User: The target is a nuclease associated modular domain-containing protein from metagenomes, possibly a single domain of it: MGKRLTPAQRERLPKSDFACPARALGAGSYPINDPARVASAKAYYRRKDTKKCKGGKLRICRRAKKFGMLKKDYPGSAGWRKWCK

The starting design is a 69-residue minibinder: QLPPTPAELYDERPQQEFHRNLNYATRQLQRARRTGNRRALSPRARRAMRRVARYLRALDREEEEEEQA

Here is the predicted structure of the unmutated complex.
């Protein structure tokens, strides 16, 4: 069984650590609290069949920039720069 | 109790390894940028960077295929 954020862990994350910080059923969607979550958020957010929110892509991209994932020396940063344009 | 989000549901064992490599590689690059010394990158850090690059390249190809569909 893979490790995932527990409900308690999710509740302790600030709203800024979610691309979609709504507090409805998924109190926040697309956690972006670390670089791995940011990459996963992009992978799921870009899919046609996933629920989006206003500003979600922007918040993912801003956090990716904060982690240096768009910089030239980061692996795969060209894809980030293209998606976040 | 709130159900897990889609991103949380993909935390399977292979995804956990990718998460560890990505976080580690990102931390090591941030450290090298702060010091200005890329020679401080260990063999482990270089391996992690290569694995991340391979994975992200595969995702870019999937995106290209979807755009053509």
């Amino acid at each position: 069984m893979g490790k995932r954020l527990t409900p308690a862990q999710r509740e302790r994350l600030p709203k800024s650590d979610f691309a979609c910080p709504a507090r409805a059923l998924g109190a926040g969607s697309y956690p972006i609290n670390d670089p791995a979550r940011v990459a996963s958020a992009k992978a799921y957010y870009r899919r046609k069949d996933t629920k989006k929110c206003k500003g979600g892509k922007l918040r993912i991209c801003r956090r990716a920039k904060k982690f240096g994932m768009l910089k030239k020396d980061y692996p795969g940063s060209a894809g980030w720069r293209k998606w976040c344009k | 109790q709130l159900p897990p989000t889609p991103a949380e549901l993909y935390d399977e064992r292979p995804q956990q390894e990718f998460h560890r490599n990505l976080n580690y590689a990102t931390r090591q690059l941030q450290r090298a940028r702060r010091t200005g010394n890329r020679r401080a990158l260990s063999p482990r850090a270089r391996r992690a960077m290569r694995r991340v690059a391979r994975y992200l390249r595969a995702l870019d190809r999937e995106e290209e295929e979807e755009e053509q569909a």

Where do they meet?

Model: All structures and binding effects described here are computed predictions, not experimental results. Binder helix 2 runs past the target's Asp34, Pro35 and Ala36 to a loop bearing Asp73 and Tyr74. Binder helix 3 covers the target's Pro75 and reaches its positively charged Lys42 and Arg46. This design is the initial template, and any candidate that betters the template replaces it.

User: What do L22A in helix 2 and E63A in helix 3 do?

Model: Together they are predicted to improve binding greatly, and both enter the template. Ala22 keeps leucine's contact with target Ala36 but leaves Pro35. Ala63 still rests against target Arg46, without glutamate's salt bridges to it and Lys42. The binder shifts, bringing its Phe18 onto target Ala36 and Ala39 and pairing its Asp60 with target Arg46. Smaller side chains may let the helices settle better, though neither swap is isolated here.

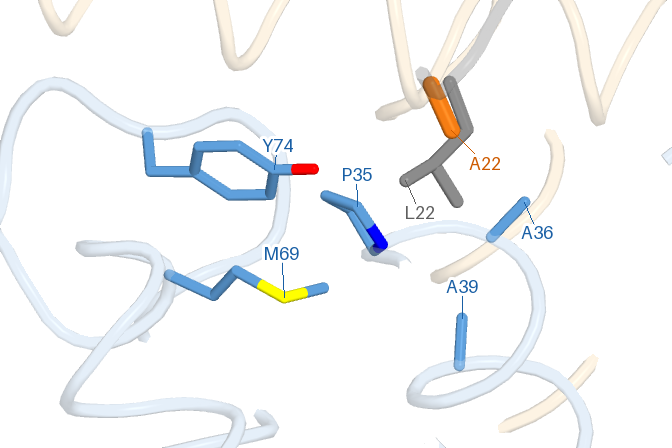
L22A near target Pro35 and Ala36, with the old side chain gray, the new one orange and target residues blue. Only one of the repeated predictions is pictured each time, with dashes for its possible hydrogen bonds; the text counts only contacts that most of the models share.

User: How about A7E, L9I, Q30N and E66W?

Model: Predicted affinity decreases. In helix 3, Trp66 still touches target Arg47 but loses Glu66's hydrogen bonds to target Lys48. That may outweigh the gains, which include a salt bridge from binder Glu7 to target Arg10 and a hydrogen bond from Asn30 to the target's Phe67 backbone.

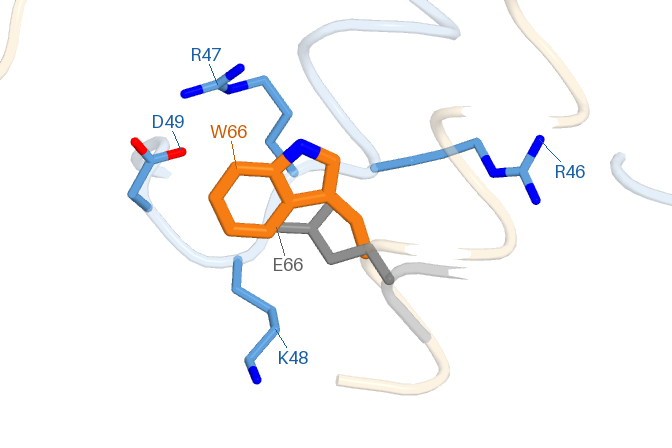
E66W beside target Arg47 and Lys48.

User: And Y10F, N23T, R38G and E67D?

Model: This candidate is predicted to impair binding severely. Thr23 loses asparagine's hold on target Asp34 and Ala36, Gly38 gives up a salt bridge to target Asp73, and Asp67 trades its bridge to target Arg46 for contact with Lys48. Phe10, in helix 1, stays against target Ser40. The polar losses probably add up.

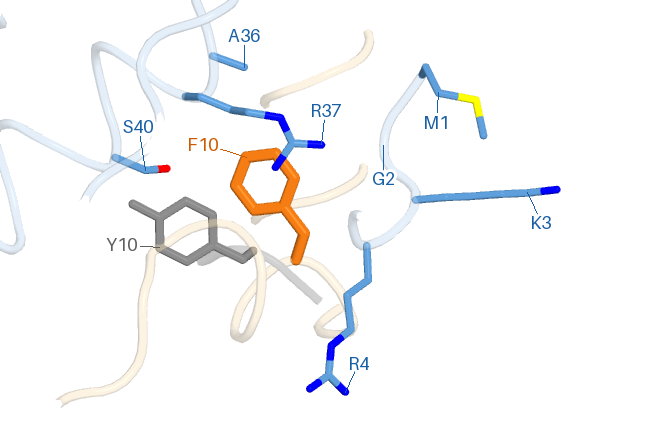
Y10F near target Arg37 and Ser40.

User: What happens with P6L and D60Y?

Model: Predicted affinity falls sharply, and the binder cannot be placed reliably. Pro6 has no lasting target contact, whereas Asp60 pairs with target Lys42 and Arg46. Replacing that charge with a bulky ring is the likelier cause.

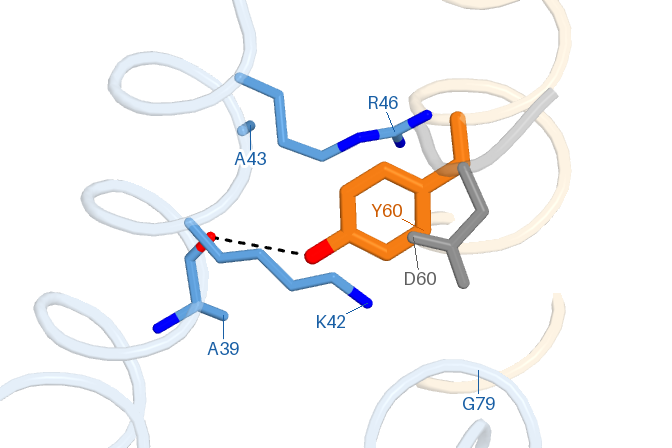
D60Y beside target Lys42 and Arg46.

User: What about N23L alone, in helix 2?

Model: It is predicted to impair binding. Leucine still lies against target Asp34, but its side chain cannot make asparagine's hydrogen bond to the target's Ala36 backbone. Since the residues are similar in size, the amide appears to be what matters.

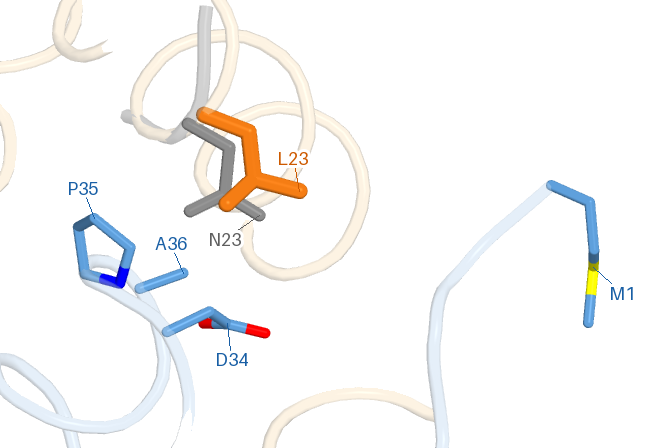
N23L beside target Asp34 and Ala36.

User: How do Q30P, R33Q, L56Y and E67R fare?

Model: There is a large decrease in predicted affinity, with no dependable model of the complex. Proline may distort helix 2, Gln33 lacks the charge that pairs with target Asp73, and Arg67 puts a positive charge where glutamate pairs with target Arg46. Any of these could contribute.

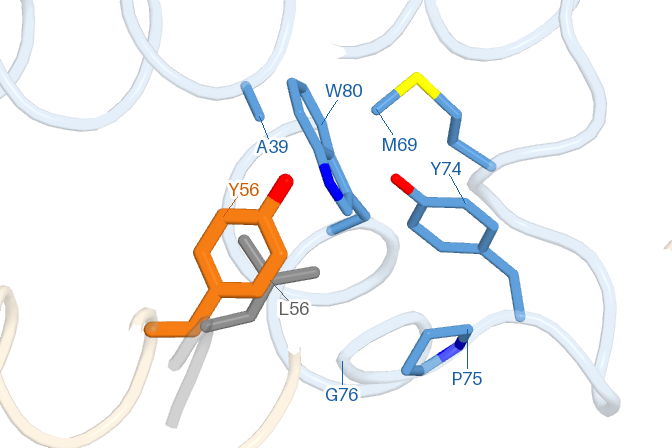
L56Y near target Pro75 and Trp80.

User: What of L9V, R33H, R38K and E64Q?

Model: These swaps are predicted to impair binding. The template's Arg33 and Arg38 both form salt bridges with target Asp73. In the shifted complex, His33 retains only contact with target Lys71, and Lys38 merely grazes the aspartate. Gln64 also loses the bridge to target Lys82, so weaker charge pairing is a plausible explanation.

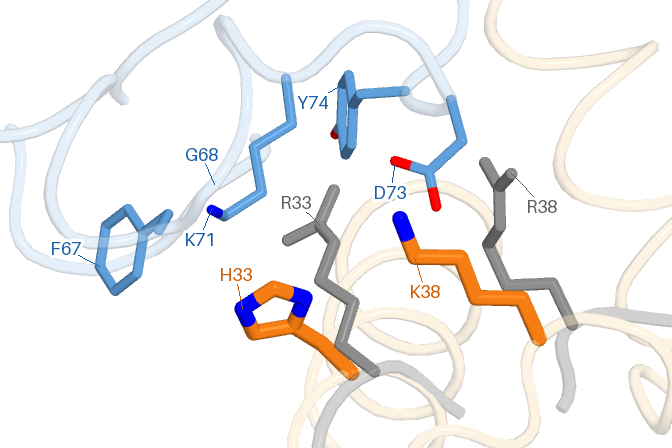
R33H and R38K near target Lys71 and Asp73.

User: And R33F by itself?

Model: Predicted affinity decreases steeply, and no clear binding arrangement emerges. From helix 2, Arg33 donates a hydrogen bond to the target's Gly68 backbone and pairs with its Asp73. Phenylalanine can do neither, which suggests that this arginine is an anchor.

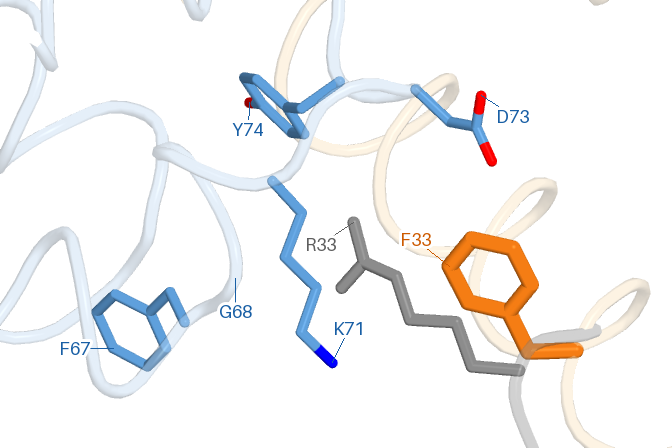
R33F near target Gly68, Lys71 and Asp73.

User: What comes of P6E, M49F, A63K and E64Q?

Model: They are predicted to impair binding greatly, leaving the binder's position uncertain. A rigid phenylalanine may fit target Pro75 less well than flexible Met49. Lys63 could repel target Arg46, and Gln64 removes the charge facing target Lys82.

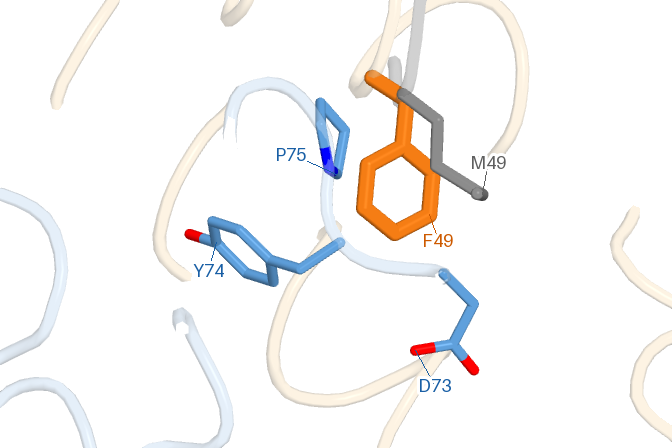
M49F beside target Tyr74 and Pro75.

User: What does L59Q do in helix 3?

Model: Predicted affinity increases, and Gln59 joins the template. Leucine sits against target Ala43, while glutamine only brushes it and Ala39 as the binder shifts. A polar side chain may suit this spot near the target's charged residues, but the contacts do not explain the gain.

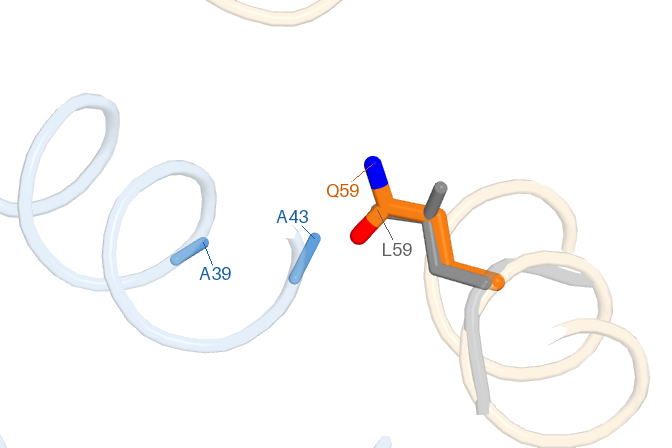
L59Q near target Ala39 and Ala43.

User: How about R51A and L56Q in the same helix?

Model: Predicted affinity is essentially unchanged, so the template stays. Position 51 makes no sustained target contact either way. Where Leu56 only skims the surface, Gln56 hydrogen-bonds to the target's Trp80 and Pro75 backbone. The cost of taking an amide out of water, or of losing Arg51, may offset those bonds.

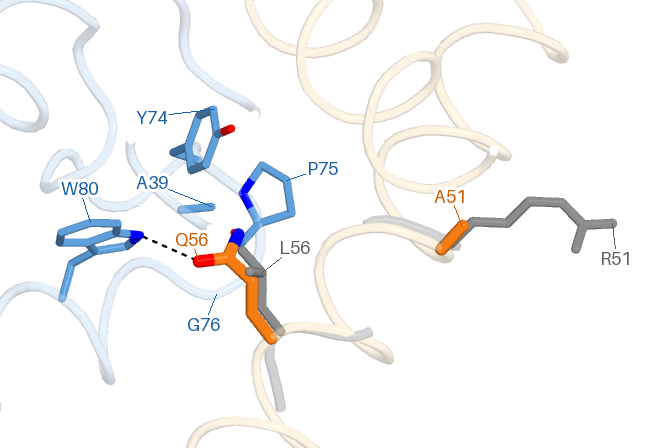
L56Q and R51A, with target Pro75 and Trp80.

User: And L56Q with P4L, P14N and E17A?

Model: This combination is predicted to improve binding and becomes the template. Gln56 again bonds to target Pro75 and Trp80, and the binder shifts. Its positions 4, 14 and 17 have no steady hold on the target before or after. They might alter the binder's own shape, with alanine favoring helix 2, but no single swap can take the credit.

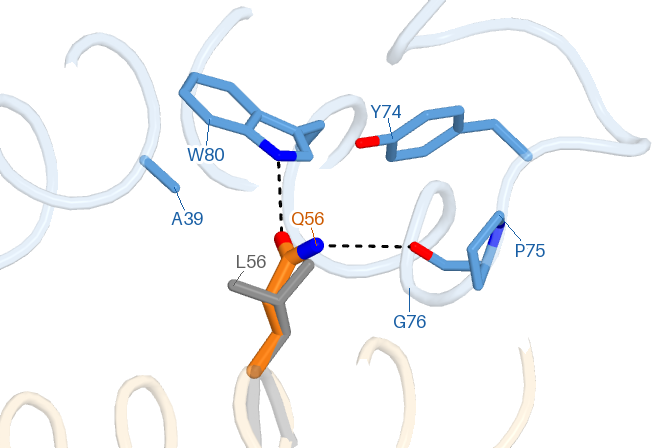
L56Q among target Tyr74, Pro75 and Trp80.

User: What is the effect of H19P?

Model: Predicted affinity drops a long way. His19 lies against target Ala36, which proline hardly reaches. Lacking a backbone NH, proline probably disturbs helix 2. The effects extend to helix 3 as the binder moves: Gln56 loses its hydrogen bonds and Glu64 its bridge to target Lys82.

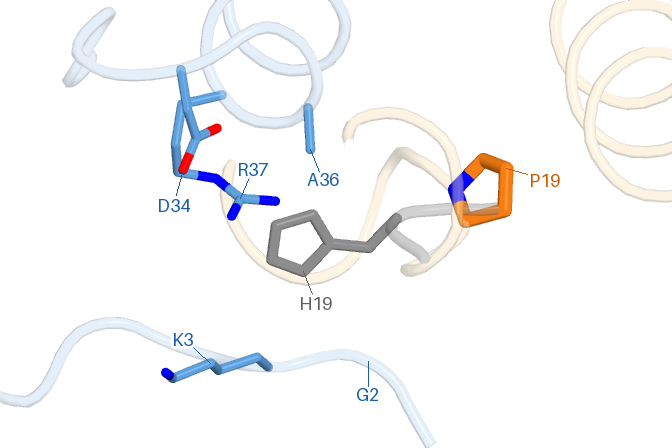
H19P near target Ala36 and Arg37.

User: What about T26I and R33K, also in helix 2?

Model: The pair is predicted to impair binding. Ile26 preserves contact with target Pro35 and Tyr74 but lacks the hydroxyl that bonds to that tyrosine. Lys33 loses arginine's links to target Gly68 and Asp73 while remaining near the target's positive Lys71. Charge alone seems unable to replace arginine's reach and hydrogen bonding.

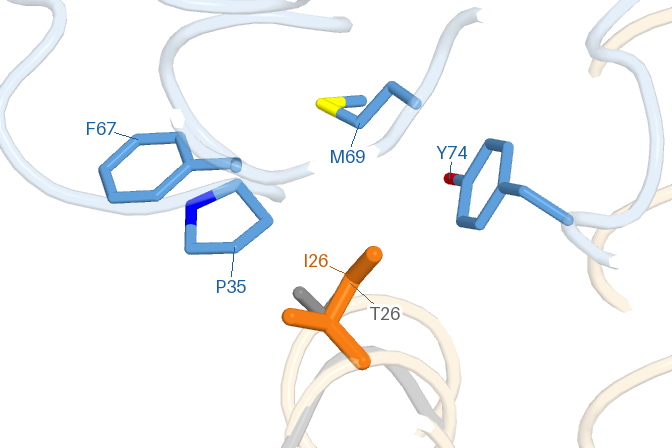
T26I beside target Pro35 and Tyr74.

User: What if A22L restores the original leucine?

Model: Predicted affinity decreases. Leu22 meets target Pro35 and Met69 instead of Ala36, and binder Asn23 loses contact with target Asp34. This lone swap supports a preference for alanine, perhaps because it lets the helix sit closer.

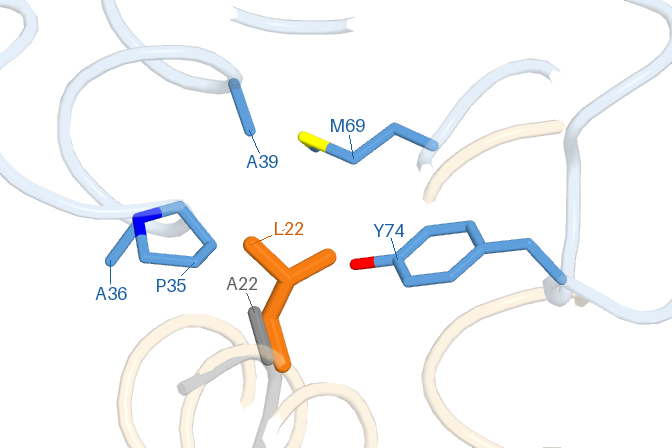
A22L near target Pro35, Ala36 and Met69.

User: And N21D with Q28R?

Model: Predicted binding stays about level, and the template is kept. Neither helix 2 position engages the target before or after, which probably explains why the new charges are tolerated.

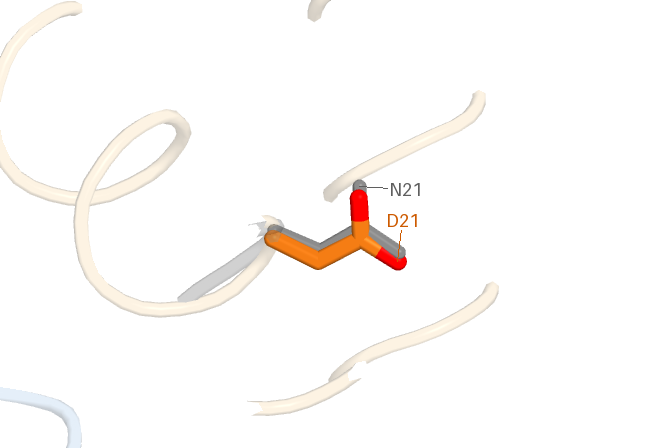
N21D, with no target residue close enough to draw.

User: How do F18W and E66N fare?

Model: They are predicted to impair binding. Trp18 keeps phenylalanine's contact with target Ala39 and adds Ser40. Asn66 retains a hydrogen bond from its own backbone to target Lys48, but loses glutamate's bond to that lysine's backbone and its packing against target Arg47 and Lys48. Binder Gln56 also loses its bond to target Pro75. These losses may outweigh the larger ring's extra contact.

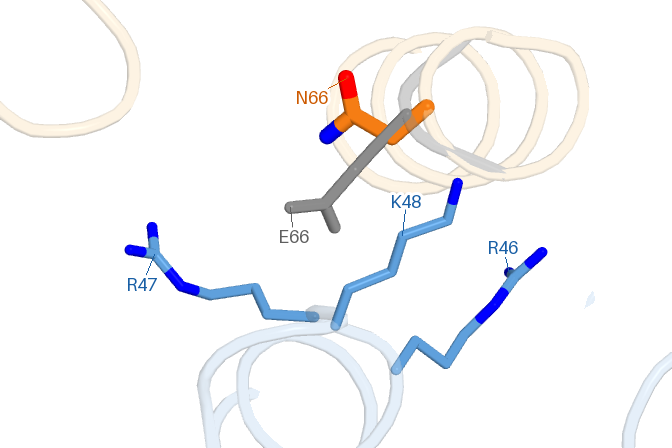
E66N beside target Arg47 and Lys48.

User: What do Q30N, A53V, Q56K and E66A do?

Model: Predicted affinity decreases greatly, and the modelled placement is unreliable. Val53 may crowd target Pro75, Lys56 replaces the amide that bonds to target Pro75 and Trp80, and Ala66 removes most of the side chain lying along target Arg47 and Lys48. Their shares cannot be separated.

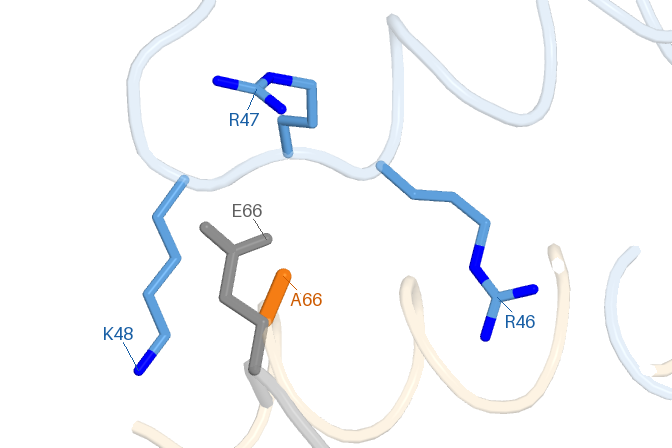
E66A near target Arg47 and Lys48, with the candidate laid onto the template's pose.

User: And Q15I, Y55F, D60T and E64K?

Model: This set is predicted to impair binding heavily, with no trustworthy complex to inspect. Ile15 cannot reproduce glutamine's hydrogen bond to the target's Met1 backbone, while Tyr55 has no stable contact to lose. Thr60 removes the acid paired with target Lys42 and Arg46, and Lys64 reverses the charge facing target Lys82. Poorer charge matching probably contributes.

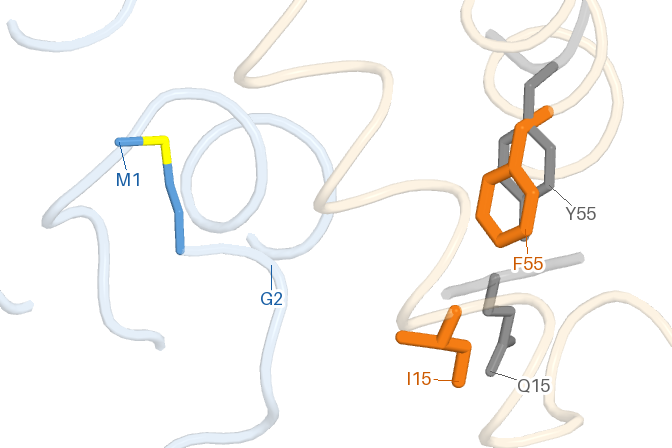
Q15I and Y55F, with target Met1 and Gly2.

User: Which design is best overall?

Model: It is the template carrying P4L, P14N, E17A, L22A, L56Q, L59Q and E63A. Its interface is confidently modelled, and it is predicted to bind far better than the starting design.

Its sequence is: QLPLTPAELYDERNQQAFHRNANYATRQLQRARRTGNRRALSPRARRAMRRVARYQRAQDREAEEEEQA

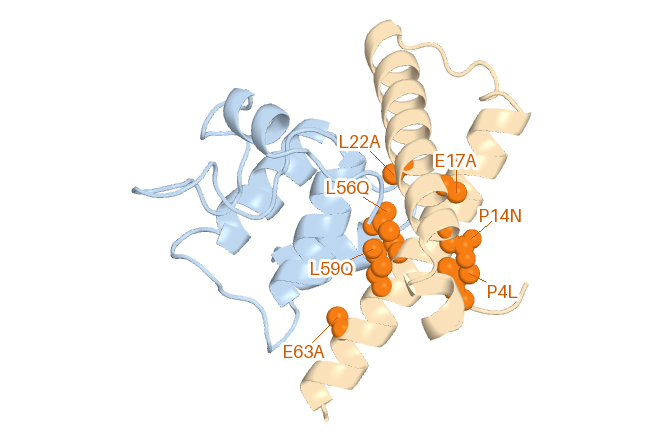
The whole final complex, with the target pale blue, the binder pale orange and side chains that differ from the start as orange spheres.

User: What does this target want from a binder?

Model: On helix 2, the predictions favor Arg33 reaching target Gly68 and Asp73, the Asn23 amide bonding to the target's Ala36 backbone, and a small Ala22. Single swaps support each of these. Combined swaps also point to Thr26's hydroxyl at target Tyr74.

On helix 3, the favored design covers target Pro75 with nonpolar Met49, Val52 and Ala53. Glutamine is preferred to leucine at 59, and Gln56 bonds to target Pro75 and Trp80, though its own benefit is uncertain. Acidic Asp60, Glu64, Glu66 and Glu67 complement the target's Lys42, Arg46, Arg47, Lys48 and Lys82, while alanine suffices at 63.

The predictions argue against proline within helix 2, extra bulk at 22, nonpolar replacements at 23 or 33, and combinations that strip or reverse those helix 3 charges.